# Mutating a minibinder against a halobacterial winged helix-turn-helix protein

The target was a winged helix-turn-helix DNA-binding protein from Halobacteria.

Target sequence: MRHSGTWMTVWDDRILEYIREKEGAAVGEISDSEGVRVSQPTVSRRCQKLAEHGLLTPLGNGVYVITDEGIAYLDEEYDAEAGAYMNAGEQNGPTASGQEKTNG

Starting minibinder: PSEREMKALDSILSYLVAGLKGSPEERELLKKIMRRAIEEFEDPEAVLEAVREEAARQGVSYDAEQADRVLRRLIAHVERRRAREAAQ

Predicted starting complex, target first:
């Protein structure tokens, strides 16, 4: 079971999965996919939010790539609400700086 | 080296160059120049220089400041992905 955050919506997992599988994607490509059935403006807002929480990295021109944390979230190894890795965050997990991506 | 990496790079570059000025032919050529530079060099500065030199040689005009920012981020991502795959 993935450890989602209260800030996440049902489409965030589908967006992350698509970007991981394609190893990078533009919002237009994501919104055209069969697995993500929401408008391009909606996809753009979700990608920005995911990047703010460190699960994606923006490359410019609406292109995003997945981070190590984003992969770990999909693999049930990262707690998106706490902003911390599972087990490794047993200390101060809920406040792992859950801000802009710091590891790239 | 993987066909997934090559497809992903091609797709990413297509979208990145679409945001730049130029004819469709110039943008397609710029994409190929960038892809080859990323394949040949690992150092970001070497990639940026190779793109600028080859684009000039082929007469391709582009927004170098924007392209440099985007290429640095893409190179960093490619490096991180390759490191993950090597650790598997």
């Amino acid at each position: 079971m993935r450890h989602s955050g209260t800030w996440m919506t049902v489409w965030d997992d589908r967006i992350l999965e698509y970007i991981r599988e394609k190893e990078g994607a533009a919002v237009g490509e994501i919104s055209d996919s069969e697995g993500v059935r929401v408008s391009q403006p909606t996809v753009s807002r979700r990608c920005q939010k995911l990047a703010e929480h460190g699960l994606l990295t923006p490359l410019g021109n609406g292109v995003y790539v997945i981070t190590d944390e984003g992969i770990a979230y999909l693999d049930e190894e990262y707690d998106a609400e706490a902003g911390a890795y599972m087990n490794a965050g047993e200390q101060n997990g809920p406040t792992a700086s859950g801000q802009e991506k710091t590891n790239g | 080296p993987s066909e997934r990496e090559m497809k992903a790079l091609d797709s990413i570059l297509s979208y990145l160059v679409a945001g730049l000025k130029g004819s469709p032919e110039e943008r397609e050529l710029l994409k190929k120049i960038m892809r080859r530079a990323i394949e040949e060099f690992e150092d970001p500065e070497a990639v940026l220089e190779a793109v600028r030199e080859e684009a000039a040689r082929q007469g391709v005009s582009y927004d170098a400041e924007q392209a440099d920012r985007v290429l640095r981020r893409l190179i960093a991502h490619v490096e991180r992905r390759r490191a993950r795959e090597a650790a598997q």

Nothing was measured at the bench: all structures and effects on binding were computed predictions.

## Candidate 1: R80L

Binder Arg80, on helix 4, only grazed target Thr57. In silico, R80L lowered affinity for the target, so the starting design remained the parent sequence. The mutant could not be placed reliably on the target. Leucine may have been a poor substitute for a positive charge near this acidic protein.

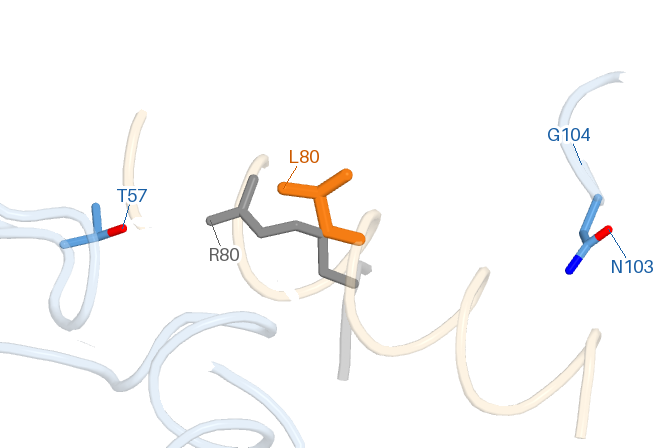
R80L is shown with the old side chain in gray, the new one in orange, and target Thr57, Asn103 and Gly104 in blue. Throughout, dashed lines are the polar contacts of just the one model drawn; the description keeps to bonds found in a majority of the models.

## Candidate 2: L48V

Binder Leu48, on helix 3, had no persistent contact with the target. The L48V mutation seemed to do little to predicted binding and was not kept. Valine made no steady contact either, suggesting that this conservative swap away from the interface was simply tolerated.

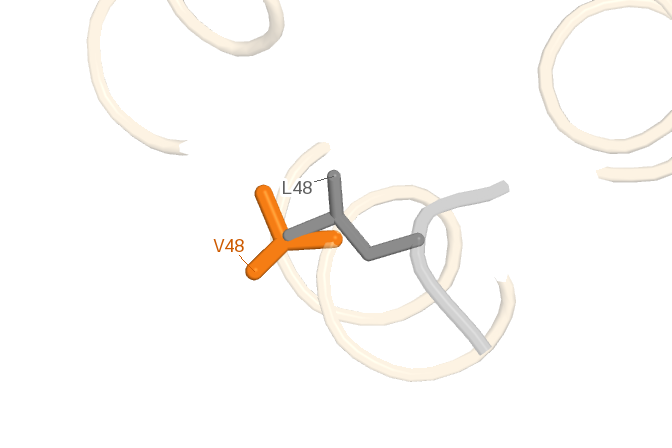
L48V is shown with no target residue near enough to draw.

## Candidate 3: K21G

Binder Lys21 sat in a loop, without a regular partner on the target. What K21G did to modelled binding was strengthen it, and the mutation entered the parent sequence. Glycine also lacked a partner, so contacts did not explain the gain. It can adopt backbone angles that other residues disfavor, which may have suited the loop.

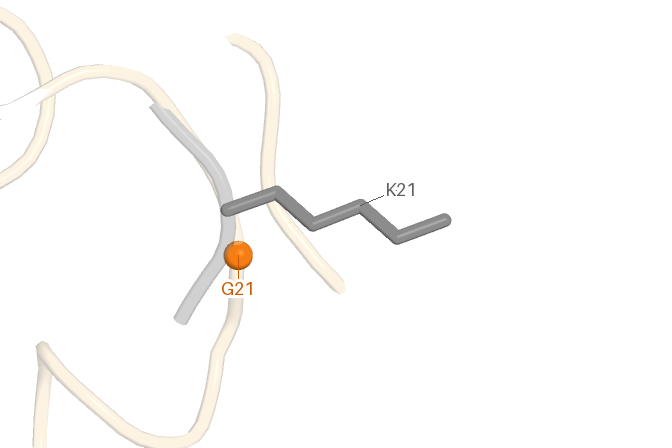
K21G is shown with no target residue in drawing range.

## Candidate 4: Q66H

Binder Gln66, on helix 4, made no lasting contact with the target. In silico, Q66H reduced affinity, and it was discarded. Histidine formed no lasting contact either, leaving the loss unexplained at the interface. Its weaker preference for helices was one possible cause.

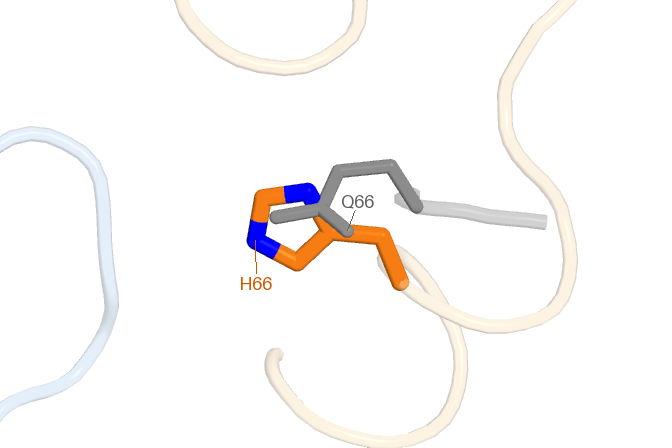
Q66H is shown without target residues, none being close enough.

## Candidate 5: Y15N

Binder Tyr15, on helix 1, lay against target Ala26, Glu29 and Val63 and had a backbone hydrogen bond to target Asn61. The Y15N mutation seemed to help predicted binding and joined K21G in the parent sequence.

Asparagine kept the Ala26, Val63 and Asn61 interactions and hydrogen-bonded to Glu29. Elsewhere, binder Arg4 gained packing against target Glu23. A compact amide donating a hydrogen bond probably suited the Glu29 carboxylate better than a bulky ring did.

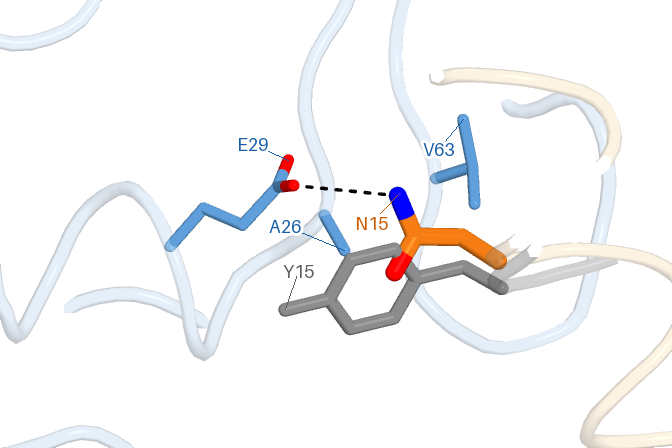
Y15N is shown with target Ala26, Glu29 and Val63.

## Candidate 6: S11T

Binder Ser11, on helix 1, made marginal contact with target Glu29. The predicted effect of S11T was to weaken binding, so serine stayed. Threonine met Glu29 just as lightly, and the contacts offered no explanation. Its branching next to the backbone may have been less comfortable in the helix.

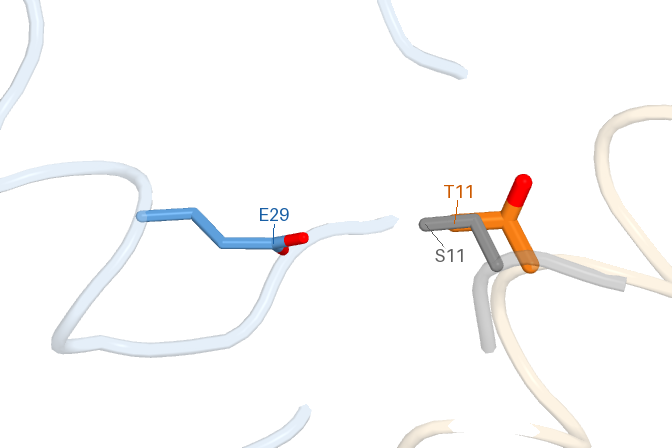
S11T is shown with target Glu29.

## Candidate 7: L20F

Binder Leu20, at the end of helix 1, did not consistently reach the target. In silico, L20F lowered affinity, and it was dropped.

Phenylalanine brushed target Asn61, and the hydrogen bonds to that residue shifted. Binder Asn15 lost its backbone bond, while binder Leu16 gained one and binder Gln66 also bonded to Asn61. The ring perhaps forced a less favorable arrangement despite the new bonds.

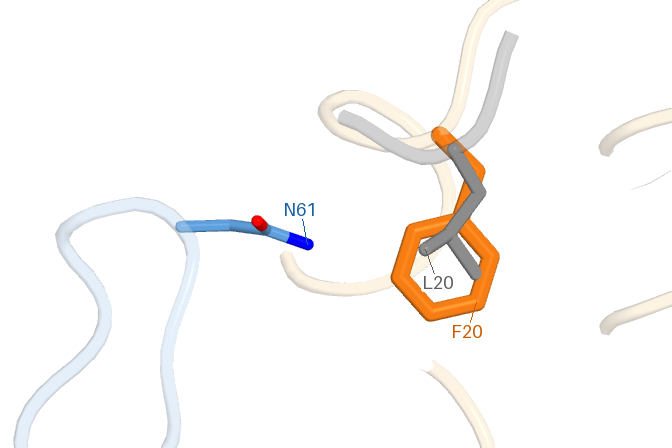
L20F is shown with target Asn61.

## Candidate 8: Q66H

Q66H was tried again, now in a parent sequence containing Y15N, where binder Gln66 still had no steady target contact. The mutation seemed to hurt predicted binding and was again left out. Histidine found no stable partner. Losses in both backgrounds were consistent with a cost within the binder itself.

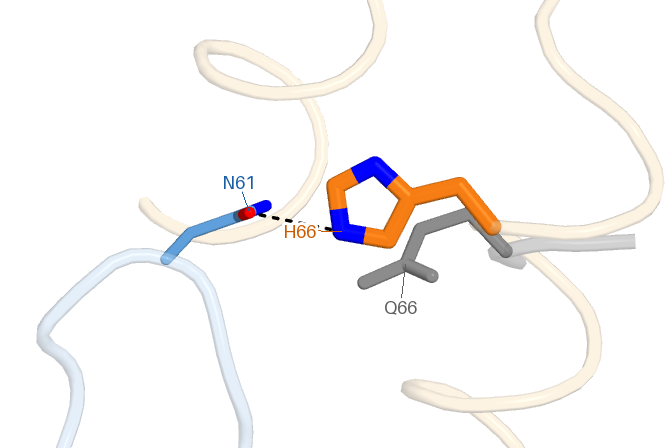
Q66H is shown with target Asn61.

## Candidate 9: R73F

Binder Arg73, on helix 4, rested against target Leu59. What R73F did to modelled binding was weaken it sharply, and arginine was retained. No dependable bound arrangement emerged. Arginine combines a flexible hydrocarbon stem with a charged tip, and a rigid, neutral ring presumably could not replace that combination.

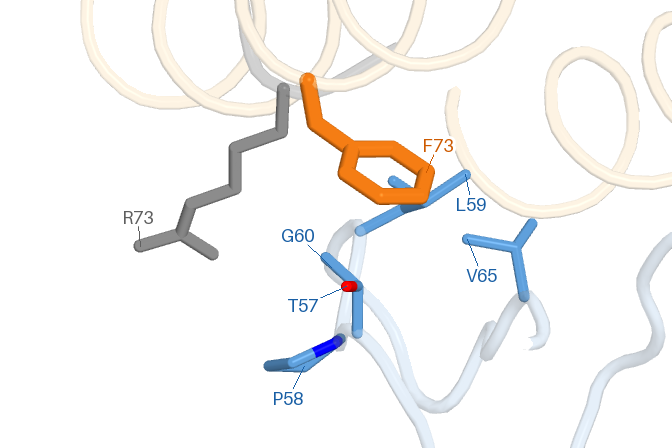
R73F is overlaid on the parent's pose, with target Thr57, Pro58, Leu59, Gly60 and Val65.

## Candidate 10: R4E

Binder Arg4, on helix 1, formed salt bridges with target Glu21 and Glu23, hydrogen-bonded to the Glu21 backbone and lay against Glu23. In silico, R4E reduced affinity, and it was rejected. Only a glancing contact with Glu23 survived. Reversing the charge probably turned attraction to this acidic patch into repulsion.

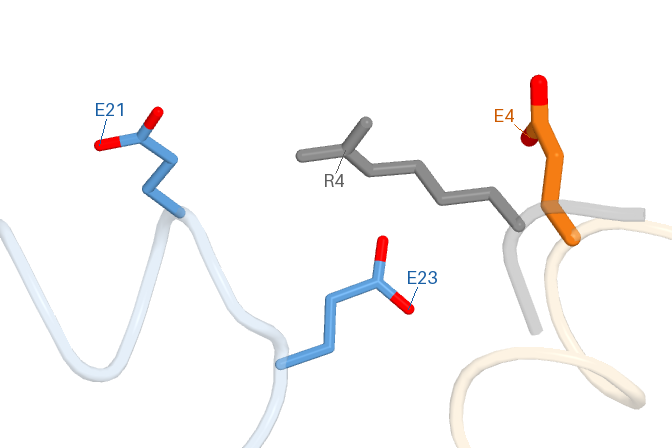
R4E is shown with target Glu21 and Glu23.

## Candidate 11: R73I

This mutation put isoleucine in place of binder Arg73, the neighbor of target Leu59. R73I seemed to hurt predicted binding badly and was not adopted.

Isoleucine still met Leu59, and binder Arg81 gained packing against target Glu23, but binder Leu16 lost contact with target Gly60. Since aromatic and aliphatic replacements both fared poorly, arginine's charge, reach or hydrogen-bonding capacity likely mattered beyond its packing.

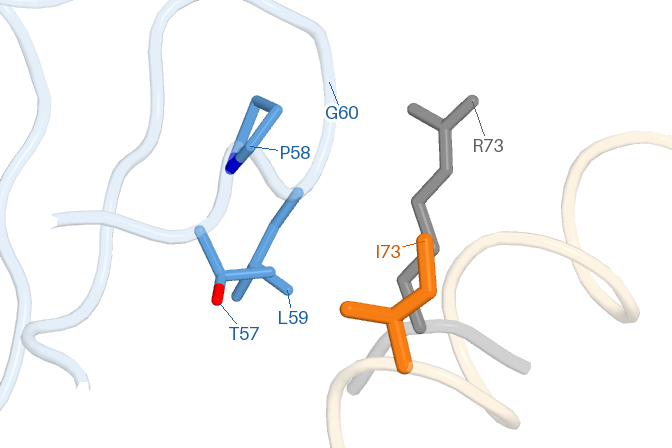
R73I is shown with target Thr57, Pro58, Leu59 and Gly60.

## Candidate 12: L16K

Binder Leu16, on helix 1, nestled against target Leu59, Gly60 and Val63. The computed effect of L16K was to weaken binding greatly, so leucine stayed. The model could not settle on a binding position. A likely reason was the cost of stripping water from lysine's charge against a nonpolar patch.

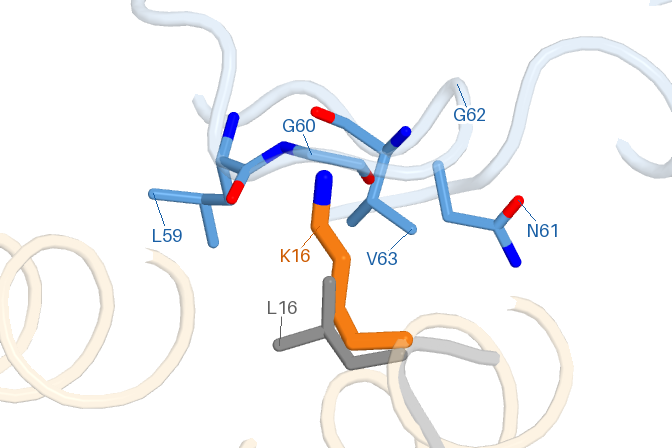
L16K is overlaid on the parent's pose, with target Leu59, Gly60, Asn61, Gly62 and Val63.

## Candidate 13: V70S

Binder Val70, on helix 4, only skimmed target Leu59 and Gly60. In silico, V70S raised affinity, and it joined K21G/Y15N in the parent sequence.

Serine hydrogen-bonded to the backbone of target Leu59. Binder Arg73 also gained a hydrogen bond to the backbone of target Pro58, and binder Leu74 packed against Leu59. The small hydroxyl side chain probably satisfied a backbone polar group while letting helix 4 sit more snugly.

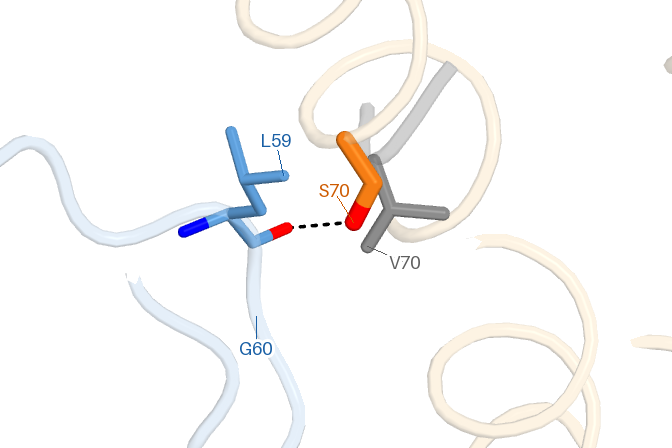
V70S is shown with target Leu59 and Gly60.

## Candidate 14: A8L

Binder Ala8, on helix 1, sat against target Glu23. The A8L mutation seemed to hurt modelled binding and was set aside.

Leucine kept that contact, but binder Arg4 lost its hydrogen bond to the target's Glu21 backbone and its packing against Glu23. Binder Ile12 traded target Gly24 for Leu59. The extra bulk may have nudged helix 1 out of position.

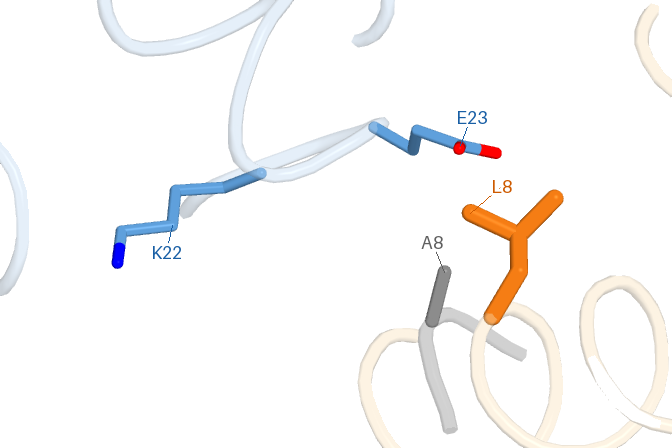
A8L is shown with target Lys22 and Glu23.

## Candidate 15: H77E

Binder His77, on helix 4, leaned on target Val65. What H77E did to predicted binding was weaken it severely, so histidine remained.

Glutamate still touched Val65, but binder Leu74 and Arg84 lost their packing against target Leu59 and Ile71, respectively. Binder Ile12 gained contact with Leu59, and binder Arg81 packed against target Glu23 and bonded to its backbone. These gains apparently could not offset placing a carboxylate against a nonpolar residue on an acidic target.

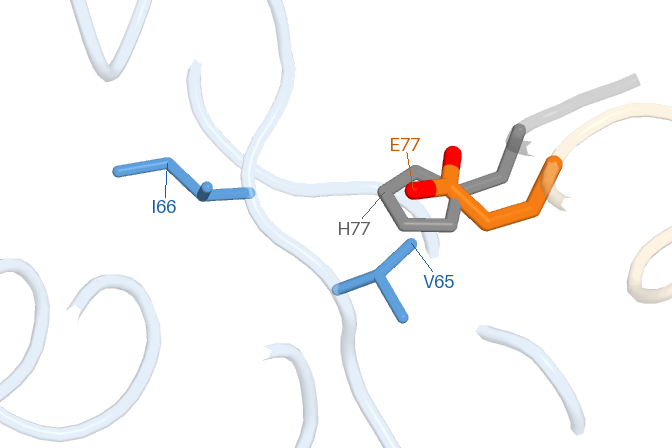
H77E is shown with target Val65 and Ile66.

## Candidate 16: I12F

Binder Ile12, on helix 1, fitted against target Gly24 and Val63. In silico, I12F lowered affinity steeply, and it was discarded. No trustworthy complex was obtained. Both side chains are hydrophobic, so the likelier problem was a ring too large for the space.

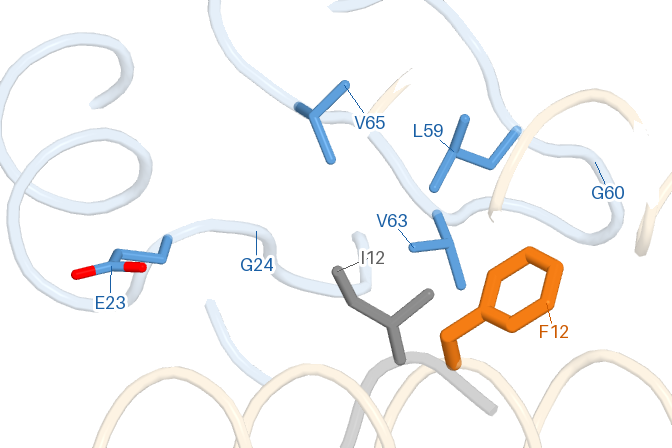
I12F is shown with target Glu23, Gly24, Leu59, Gly60, Val63 and Val65.

## Candidate 17: A18S

Binder Ala18, on helix 1, made faint contact with target Asn61. The A18S mutation seemed to leave predicted binding about the same and was not carried forward. Serine hydrogen-bonded to Asn61, while binder Glu85 came near the like-charged target Glu23. That repulsion may have cancelled the benefit, or the new bond merely replaced one to water.

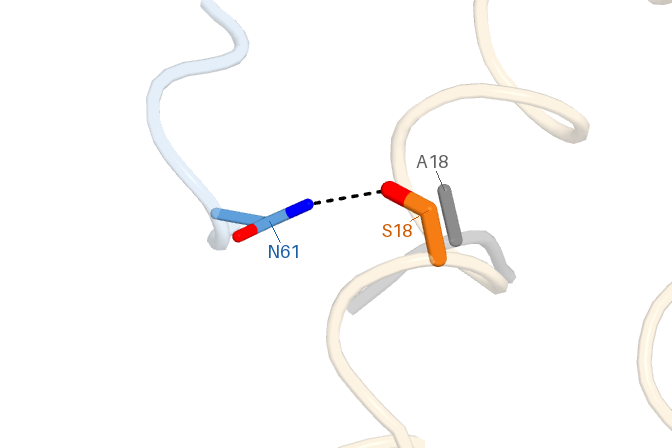
A18S is shown with target Asn61.

## The resulting design: K21G/Y15N/V70S

The best design was candidate 13, carrying K21G/Y15N/V70S. It was predicted to bind far better than the starting minibinder, with a confidently modelled interface.

Final sequence: PSEREMKALDSILSNLVAGLGGSPEERELLKKIMRRAIEEFEDPEAVLEAVREEAARQGVSYDAEQADRSLRRLIAHVERRRAREAAQ

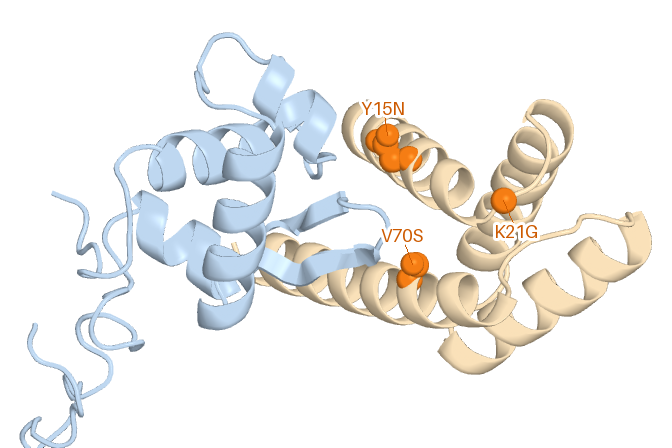
The whole complex is shown with the target in pale blue, the binder in pale orange and the K21G/Y15N/V70S sites as orange spheres.

## What this target wanted from a binder

The predictions favored close packing by binder helices 1 and 4 over the target's nonpolar Leu59, Val63 and Val65. Binder Ile12, Leu16 and Leu74 supplied aliphatic side chains, His77 covered Val65, and a small Ala8 appeared to leave helix 1 room to sit properly.

Around this patch, they favored positive charge and compact polar groups. Binder Arg4 and Arg81 paired with target Glu23, while binder Arg84 paired with target Asp68 and touched Ile71. Binder Asn15 hydrogen-bonded to target Glu29, and binder Ser70 and Arg73 to the target backbone at Leu59 and Pro58. Away from the interface, glycine was preferred to lysine at binder position 21.

The predictions most strongly disfavored lysine at binder position 16, glutamate at 77, phenylalanine at 12 and hydrophobic replacements for Arg73. They also argued against reversing the charge at binder position 4, adding bulk at 8, 11 or 20, and introducing histidine at 66 or leucine at 80.